A nanobody against an HTH MarR-type domain-containing protein

The surface this nanobody covers lies mainly along a helix near the C-terminus of its target, an HTH MarR-type domain-containing protein from Bacilli. The helix presents a glutamate, then a patch of leucine, isoleucine and threonine, then a run of charged side chains ending in a tyrosine and a glutamine.

Target sequence: MDLRKLSQLLYQIKIISQEGTALFEKKTGFSLTRYELLMFLSEHGECLQSQIQLEMKIDNAAISRHLKILEEKGYVIRKRNPENNREVFVLLSEKATKELAQCEKDHQNSNNSLCLSLSEKELIELTRLLDKLYQNTDE

Starting nanobody sequence: QWQLVESGGGLVQAGGSLRLSCTASGFTVSINILGWYRQTAGNEREWVAFIFLVGTTFYADSVKGRFTISRDNAKNTVYLQMNSLKPEDTAVYYCAAERLEDDKLSWGQGTPVTVSS

Folding the sequences together gives this model.
Amino acid sequence: MDLRKLSQLLYQIKIISQEGTALFEKKTGFSLTRYELLMFLSEHGECLQSQIQLEMKIDNAAISRHLKILEEKGYVIRKRNPENNREVFVLLSEKATKELAQCEKDHQNSNNSLCLSLSEKELIELTRLLDKLYQNTDE
Amino acid sequence: QWQLVESGGGLVQAGGSLRLSCTASGFTVSINILGWYRQTAGNEREWVAFIFLVGTTFYADSVKGRFTISRDNAKNTVYLQMNSLKPEDTAVYYCAAERLEDDKLSWGQGTPVTVSS
């Protein structure tokens, strides 16, 4: 692949990411990153902040900023470990649980407002190709 | 040599639960554990659930809402939690991995699951 084709591909990915992220927040009221963080907690339960950072590949400053915003909005509860004050446990609030469920219900009922215009087979193949691209950059 | 090792299958009554595990072991090769397929007698293997690097999951329609796939990166293990099992879930369940260089699937030996009514 010559440099020009690589540049065009990367630019296309950049534009799709920017437009997709903006549309997601407009339709759901959640930033994509904060939504993914809330869903991680919903699926895994109470976690250490360091576990969330590792699993979601978010840097320290970014994770702290996102969790602060979510805590201020009443979506997460943070508790410092009394036996190790460097450890912070993060728990999804009941408010967040209810709002995430409502968000999913609204998406299912409205249909296509966040649709990627891809079949399930195409979505699986695209996701597989994105993983393959990611692992090549990781070496 | 490396291998995929499935465990957790068995006999269970309809409505019951099982948890399957798949671990890659034996050495270093660039592989991705994709998830689970299953095969009934006389049929081709069909996909059941996939899990991708950022945690993105896909489920076959026949198992949505009943099965949950997850990964523990520290243990190099992928799990399939199977709840509300039905007789039609009876199959040999295979863990599948993709070799990065050629996209060929590699399989474990399979773990049989039997769901009785």

All structures and changes in binding described here are computational predictions, not experimental observations. Residues are numbered sequentially along each chain, not by an antibody scheme.

At the start, the binder's CDR2 lies along the helix from target L123 to Y134, with framework W47 beside it on target I124. CDR1 reaches target Q135, and binder K64, E98 and D103 form salt bridges with target E120, R128 and K132, respectively. Each mutant makes one swap in the current lead, the best design up to that point, and is compared with it.

The first swap is L53→S in CDR2. The leucine rests against target D131 and Y134, and its backbone hydrogen-bonds to D131. Relative to the current lead, the swap is predicted to weaken the association. The mutant has no reliable modelled pose, but serine is probably too small and polar to replace the leucine's packing.

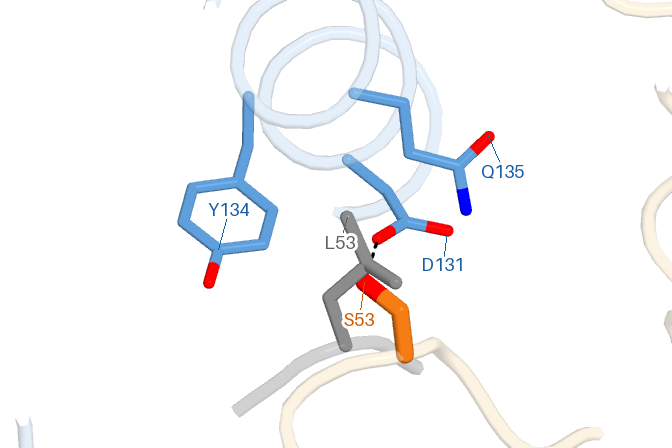
Binder L53→S near target D131, Y134 and Q135, with the old side chain in gray, the new one in orange and target residues in blue. Throughout, dashed lines are the polar contacts of just the one model drawn; the description keeps to bonds found in a majority of the models.

F58→V changes a CDR2 ring that lies across target L123, I124 and T127. In the prediction, this mutant looks like a long step backward. No dependable arrangement of the complex emerges. Valine is still hydrophobic, so the likely deficit is reach: it cannot span neighbouring helical turns as a ring can.

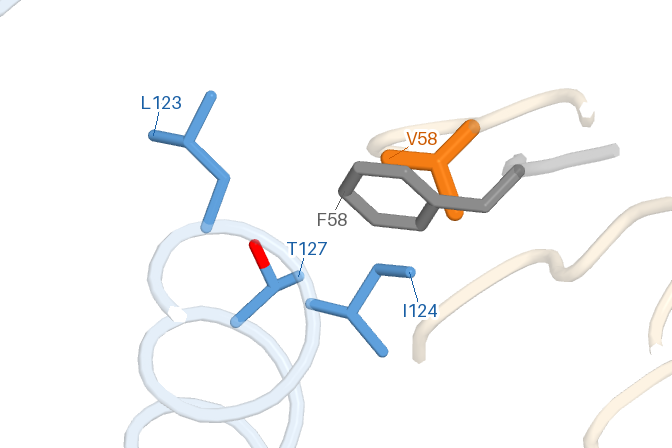
Binder F58→V with target L123, I124 and T127.

L100→Y replaces a CDR3 leucine that only grazes target K132 and Q135. The variant is about the same as the current lead in computed binding and is not kept. The tyrosine finds no lasting partner, and binder N32 loses its hydrogen bond to target Q135, which suggests that this bond contributes little.

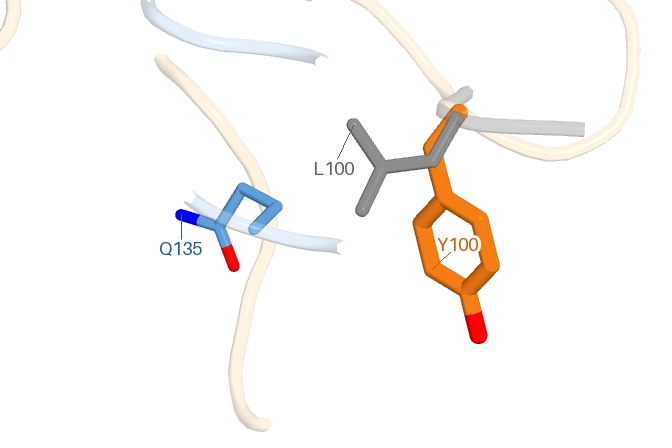
Binder L100→Y with target Q135.

N32→Y alters the CDR1 asparagine that makes that hydrogen bond to target Q135. After the swap, the binder is expected to lose affinity, and its placement becomes uncertain. Since the previous mutant shed the bond without evident cost, the bulk of tyrosine is the likelier cause.

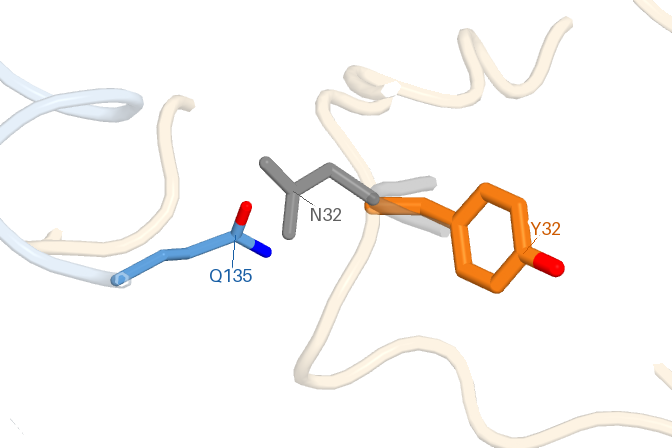
Binder N32→Y with target Q135.

L53→T puts a short, branched side chain where leucine meets target D131 and Y134. Modelled recognition of the target is poorer than in the current lead. There is no trustworthy pose to inspect, but threonine, like serine, presumably offers too little nonpolar surface to the target's tyrosine ring.

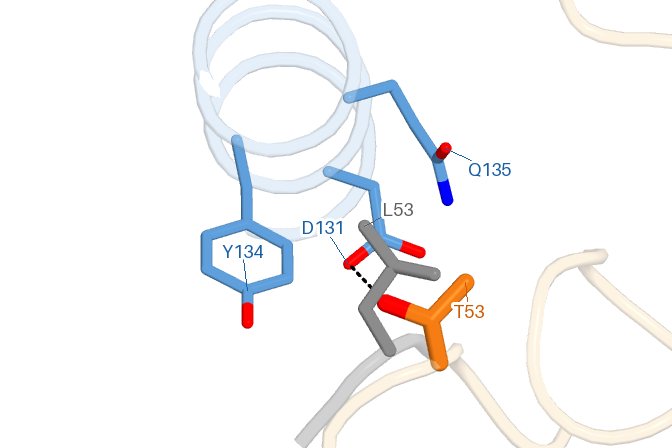
Binder L53→T with target D131, Y134 and Q135.

L53→K exchanges the same leucine, beside target D131 and Y134, for a long, positively charged residue. This swap weakens the predicted association. A salt bridge to D131 is conceivable, but no settled pose supports one. Taken with serine and threonine, the result suggests that this site prefers hydrophobic packing to polarity or charge.

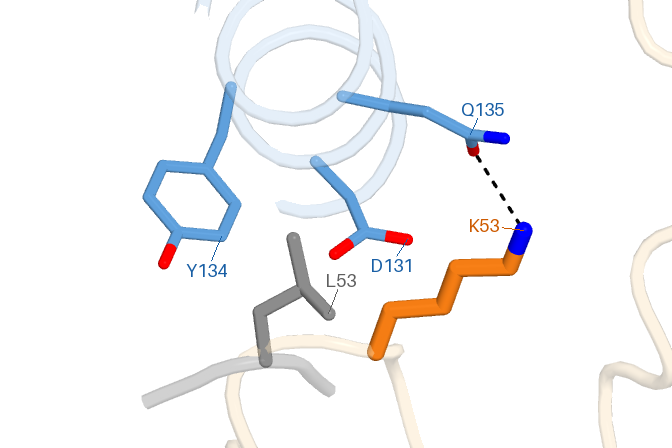
Binder L53→K with target D131, Y134 and Q135.

E98→W replaces the CDR3 glutamate that lies against target R128 and forms a salt bridge with it. As modelled, the mutant looks like a major setback, and it cannot be placed with confidence. Tryptophan can stack on arginine, but here it probably adds too much bulk while giving up the charge pair.

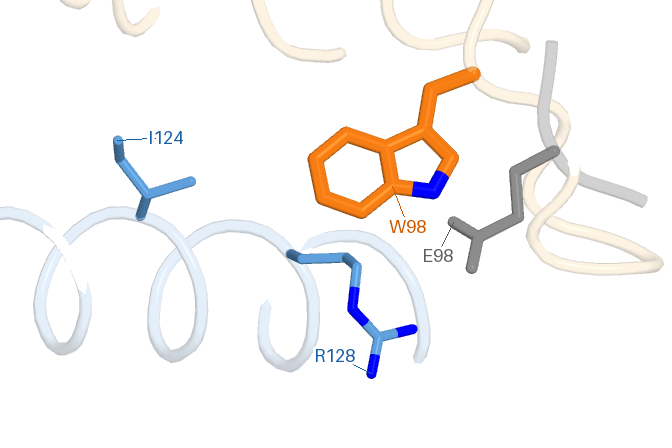
Binder E98→W with target I124 and R128.

T56→I changes a CDR2 threonine in marginal contact with target T127. This variant is predicted to be a stronger binder than the current lead and takes its place. The isoleucine now sits against T127. It keeps threonine's branched shape but has an ethyl group in place of the hydroxyl, which plausibly extends the nonpolar contact next to binder F58.

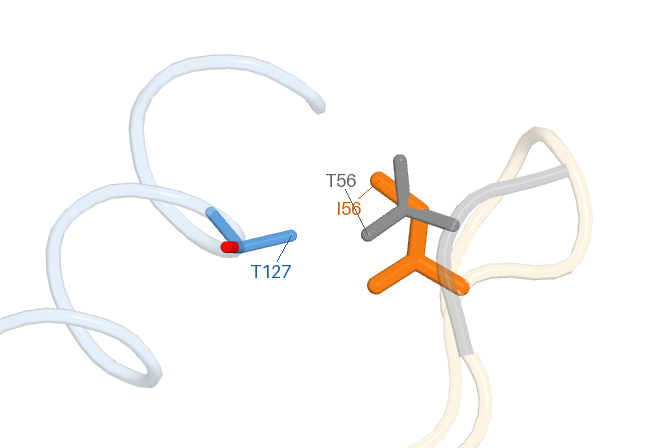
Binder T56→I with target T127.

With I56 carried forward, E98→R reverses the charge of the residue paired with target R128. After this swap, the binder shows a large loss in computed affinity and has no well-defined pose. Repulsion from target R128 and K132 may contribute, though the loss shared with the tryptophan mutant points to the missing salt bridge.

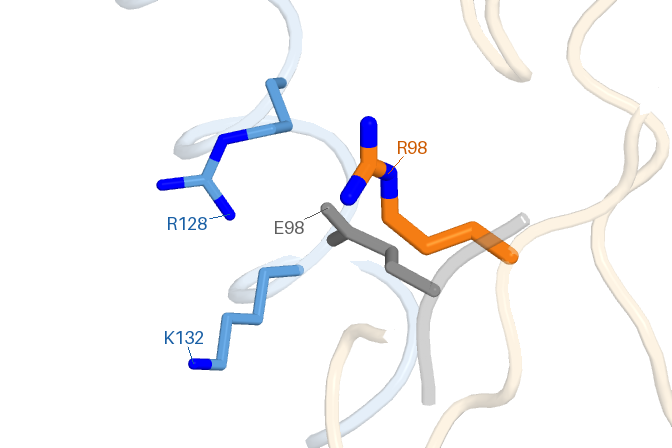
Binder E98→R with target R128 and K132.

F50→W enlarges a CDR2 ring that touches target I124. Predicted recognition is poorer than in the current lead. The tryptophan still contacts I124, but binder W47 and F52, which both touch it in the current lead, no longer do. The larger ring appears to crowd its neighbours off a shared surface.

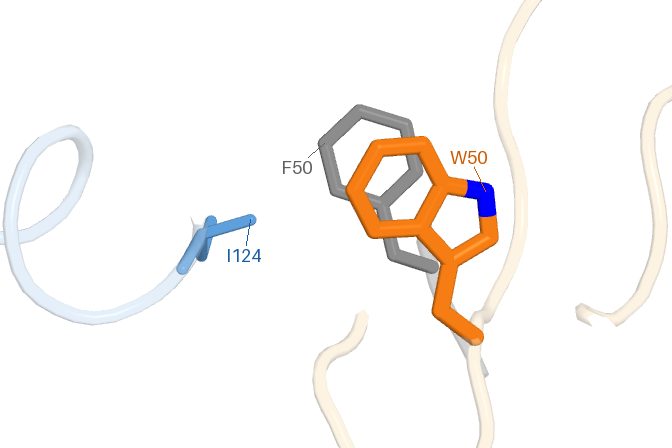
Binder F50→W with target I124.

F58→I sets an aliphatic residue in place of the ring covering target L123, I124 and T127. Relative to the current lead, it greatly weakens the modelled association and leaves the binding geometry unresolved. Isoleucine is larger than valine yet also fares badly, implying that this patch needs the breadth of a ring as well as hydrophobicity.

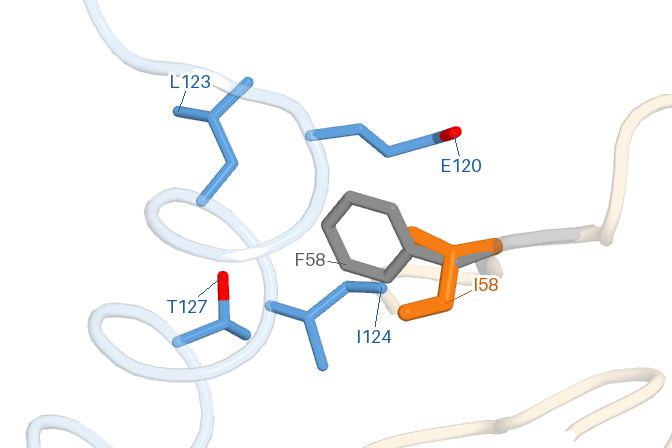
Binder F58→I, laid onto the earlier design's pose, with target E120, L123, I124 and T127.

F52→R changes a central CDR2 residue, which in the current lead contacts target I124, T127, R128 and D131. The prediction makes this mutant look like a severe step backward, with no convincing pose. Arginine could in principle pair with D131, but it probably sacrifices broad packing and brings positive charge close to R128.

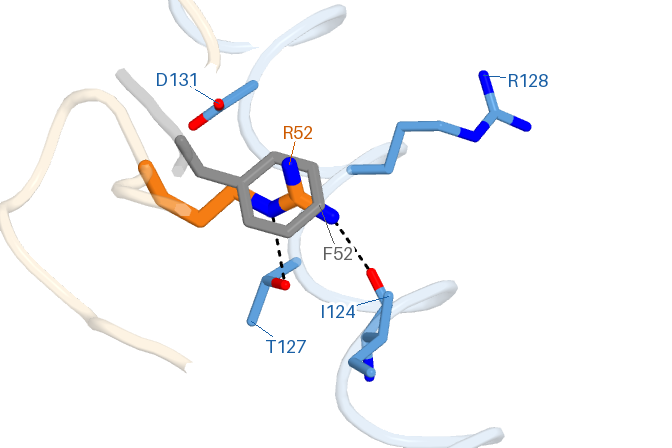
Binder F52→R with target I124, T127, R128 and D131.

N32→Y is now made in the I56 background, where the asparagine only brushes target Q135. The variant is computed to be a weaker binder than the current lead. The tyrosine makes no persistent contact. Elsewhere, binder I31 gains a backbone hydrogen bond to target Q135 and binder L100 meets target K132, while binder F52 leaves target I124. The bulky residue may be shifting the loops, and the added contacts evidently do not compensate.

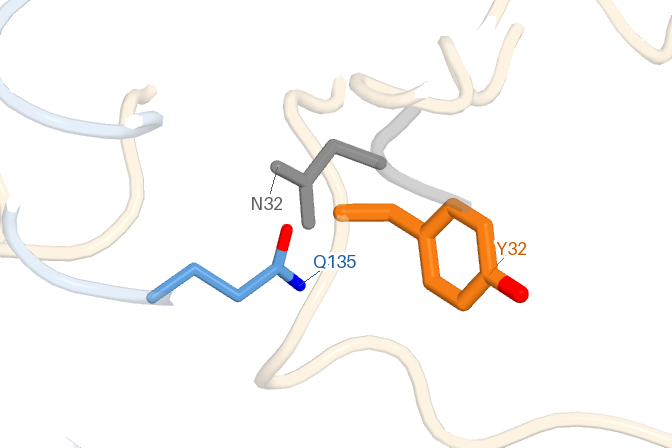
Binder N32→Y with target Q135.

L100→Y also recurs in this background, where the leucine leans on target Q135. After the swap, expected affinity is roughly level with the current lead, so leucine stays. The tyrosine has no stable hold on the target, suggesting that the leucine's contact at this edge is worth little.

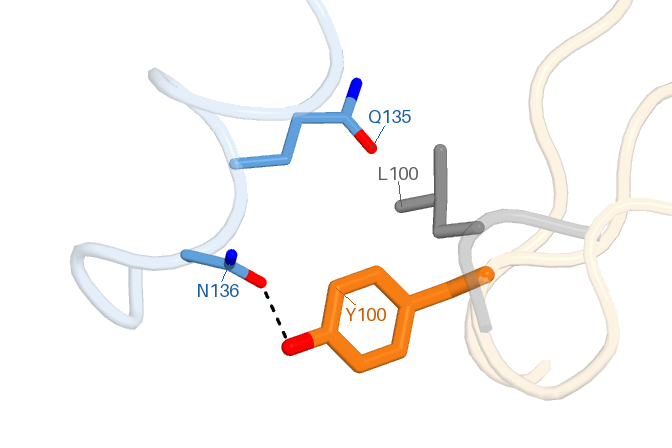
Binder L100→Y with target Q135 and N136.

I31→K changes a CDR1 isoleucine that has no consistent contact with the target. Predicted recognition improves, and the mutant becomes the current lead. The lysine only skims target Q135, but binder I33 now packs against target R128, and binder L100 against target D131. The benefit may come indirectly from how the loops settle, as the lysine's own contact does not explain it.

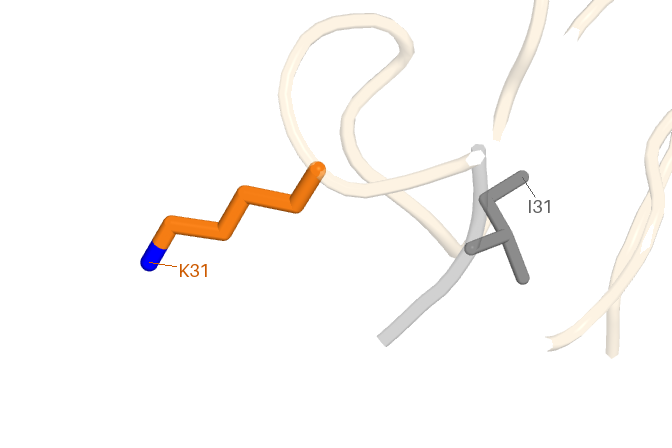
Binder I31→K, with the old binder laid onto the new pose and no target residue close enough to draw.

In the design carrying K31 and I56, L105→T replaces a CDR3 leucine that does not regularly touch the target. The swap leaves the computed association essentially unaltered and is not retained. Threonine makes no sustained contact either, and binder E98 loses its packing against target R128 at no apparent cost. That fits the idea that E98 matters chiefly for its charge.

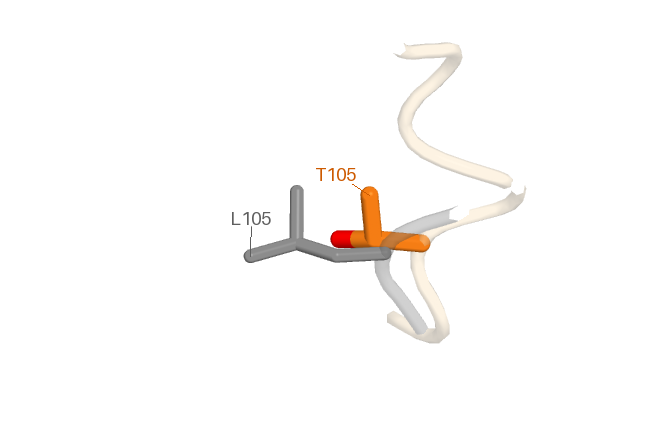
Binder L105→T, with no target residue close enough to draw.

V54→F enlarges a CDR2 valine that lacks any lasting contact with the target. In the model, this mutant looks like an improvement, and it becomes the current lead. The phenylalanine reaches target Y134 on the helix and target K57 in a loop. Its ring probably covers aromatic and aliphatic surface that valine is too short to reach.

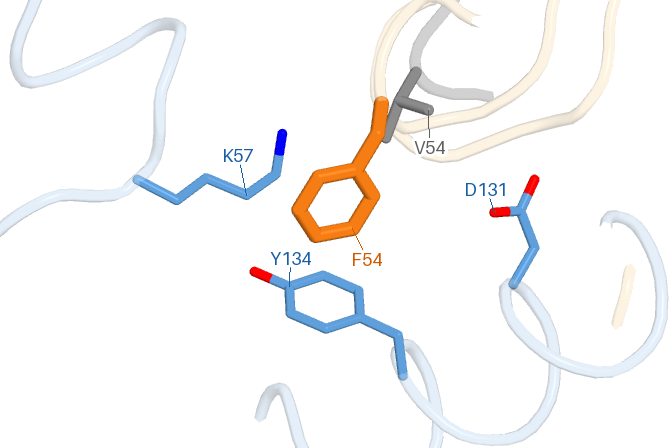
Binder V54→F with target K57, D131 and Y134.

F52→L substitutes a smaller hydrophobic residue for the ring that now lies over target T127, R128 and D131. The variant is predicted to be a far weaker binder than the current lead, and its position on the target is uncertain. With both leucine and arginine faring so poorly, the flat aromatic face seems to be what this site needs.

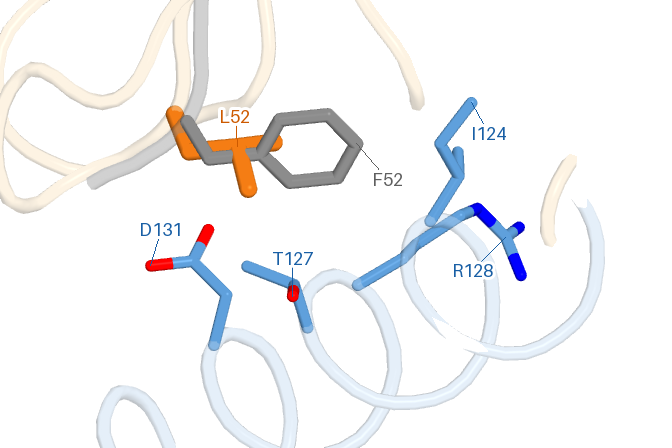
Binder F52→L with target I124, T127, R128 and D131.

The best design of the series carries T56→I, I31→K and V54→F. Its predicted binding is far better than that of the start, and its interface is modelled with moderate confidence.

Final nanobody sequence: QWQLVESGGGLVQAGGSLRLSCTASGFTVSKNILGWYRQTAGNEREWVAFIFLFGITFYADSVKGRFTISRDNAKNTVYLQMNSLKPEDTAVYYCAAERLEDDKLSWGQGTPVTVSS

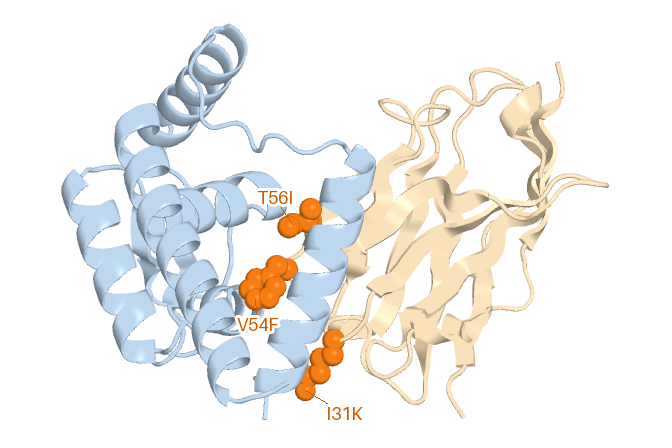
The whole final complex, with the target in pale blue, the binder in pale orange and side chains that differ from the start as orange spheres.

Against this target, the predictions favor a hydrophobic, largely aromatic CDR2 laid along the helix. Binder F58 covers target L123, I124 and T127, binder F52 covers target T127, R128 and D131, and binder F50 and W47 share target I124. Leucine suits binder position 53, against target D131 and Y134. Isoleucine at 56 extends the packing on target T127, and phenylalanine at 54 reaches target K57 and Y134.

Around this core, the predictions favor glutamate at binder position 98, opposite target R128, and lysine over isoleucine at 31, where the final model shows a backbone hydrogen bond to target Q135. That model also pairs binder K64 with target E120 and binder D103 with target K132, hydrogen-bonds binder N73 to target E55, and leaves binder D61 near the like charge of E120, though no mutant tests these contacts. Binder positions 100 and 105 tolerate the swaps tried. The changes to avoid in the binder are removing the ring at 52 or 58, placing a polar or charged residue at 53, giving up the acid at 98, and adding bulk at 32 or 50.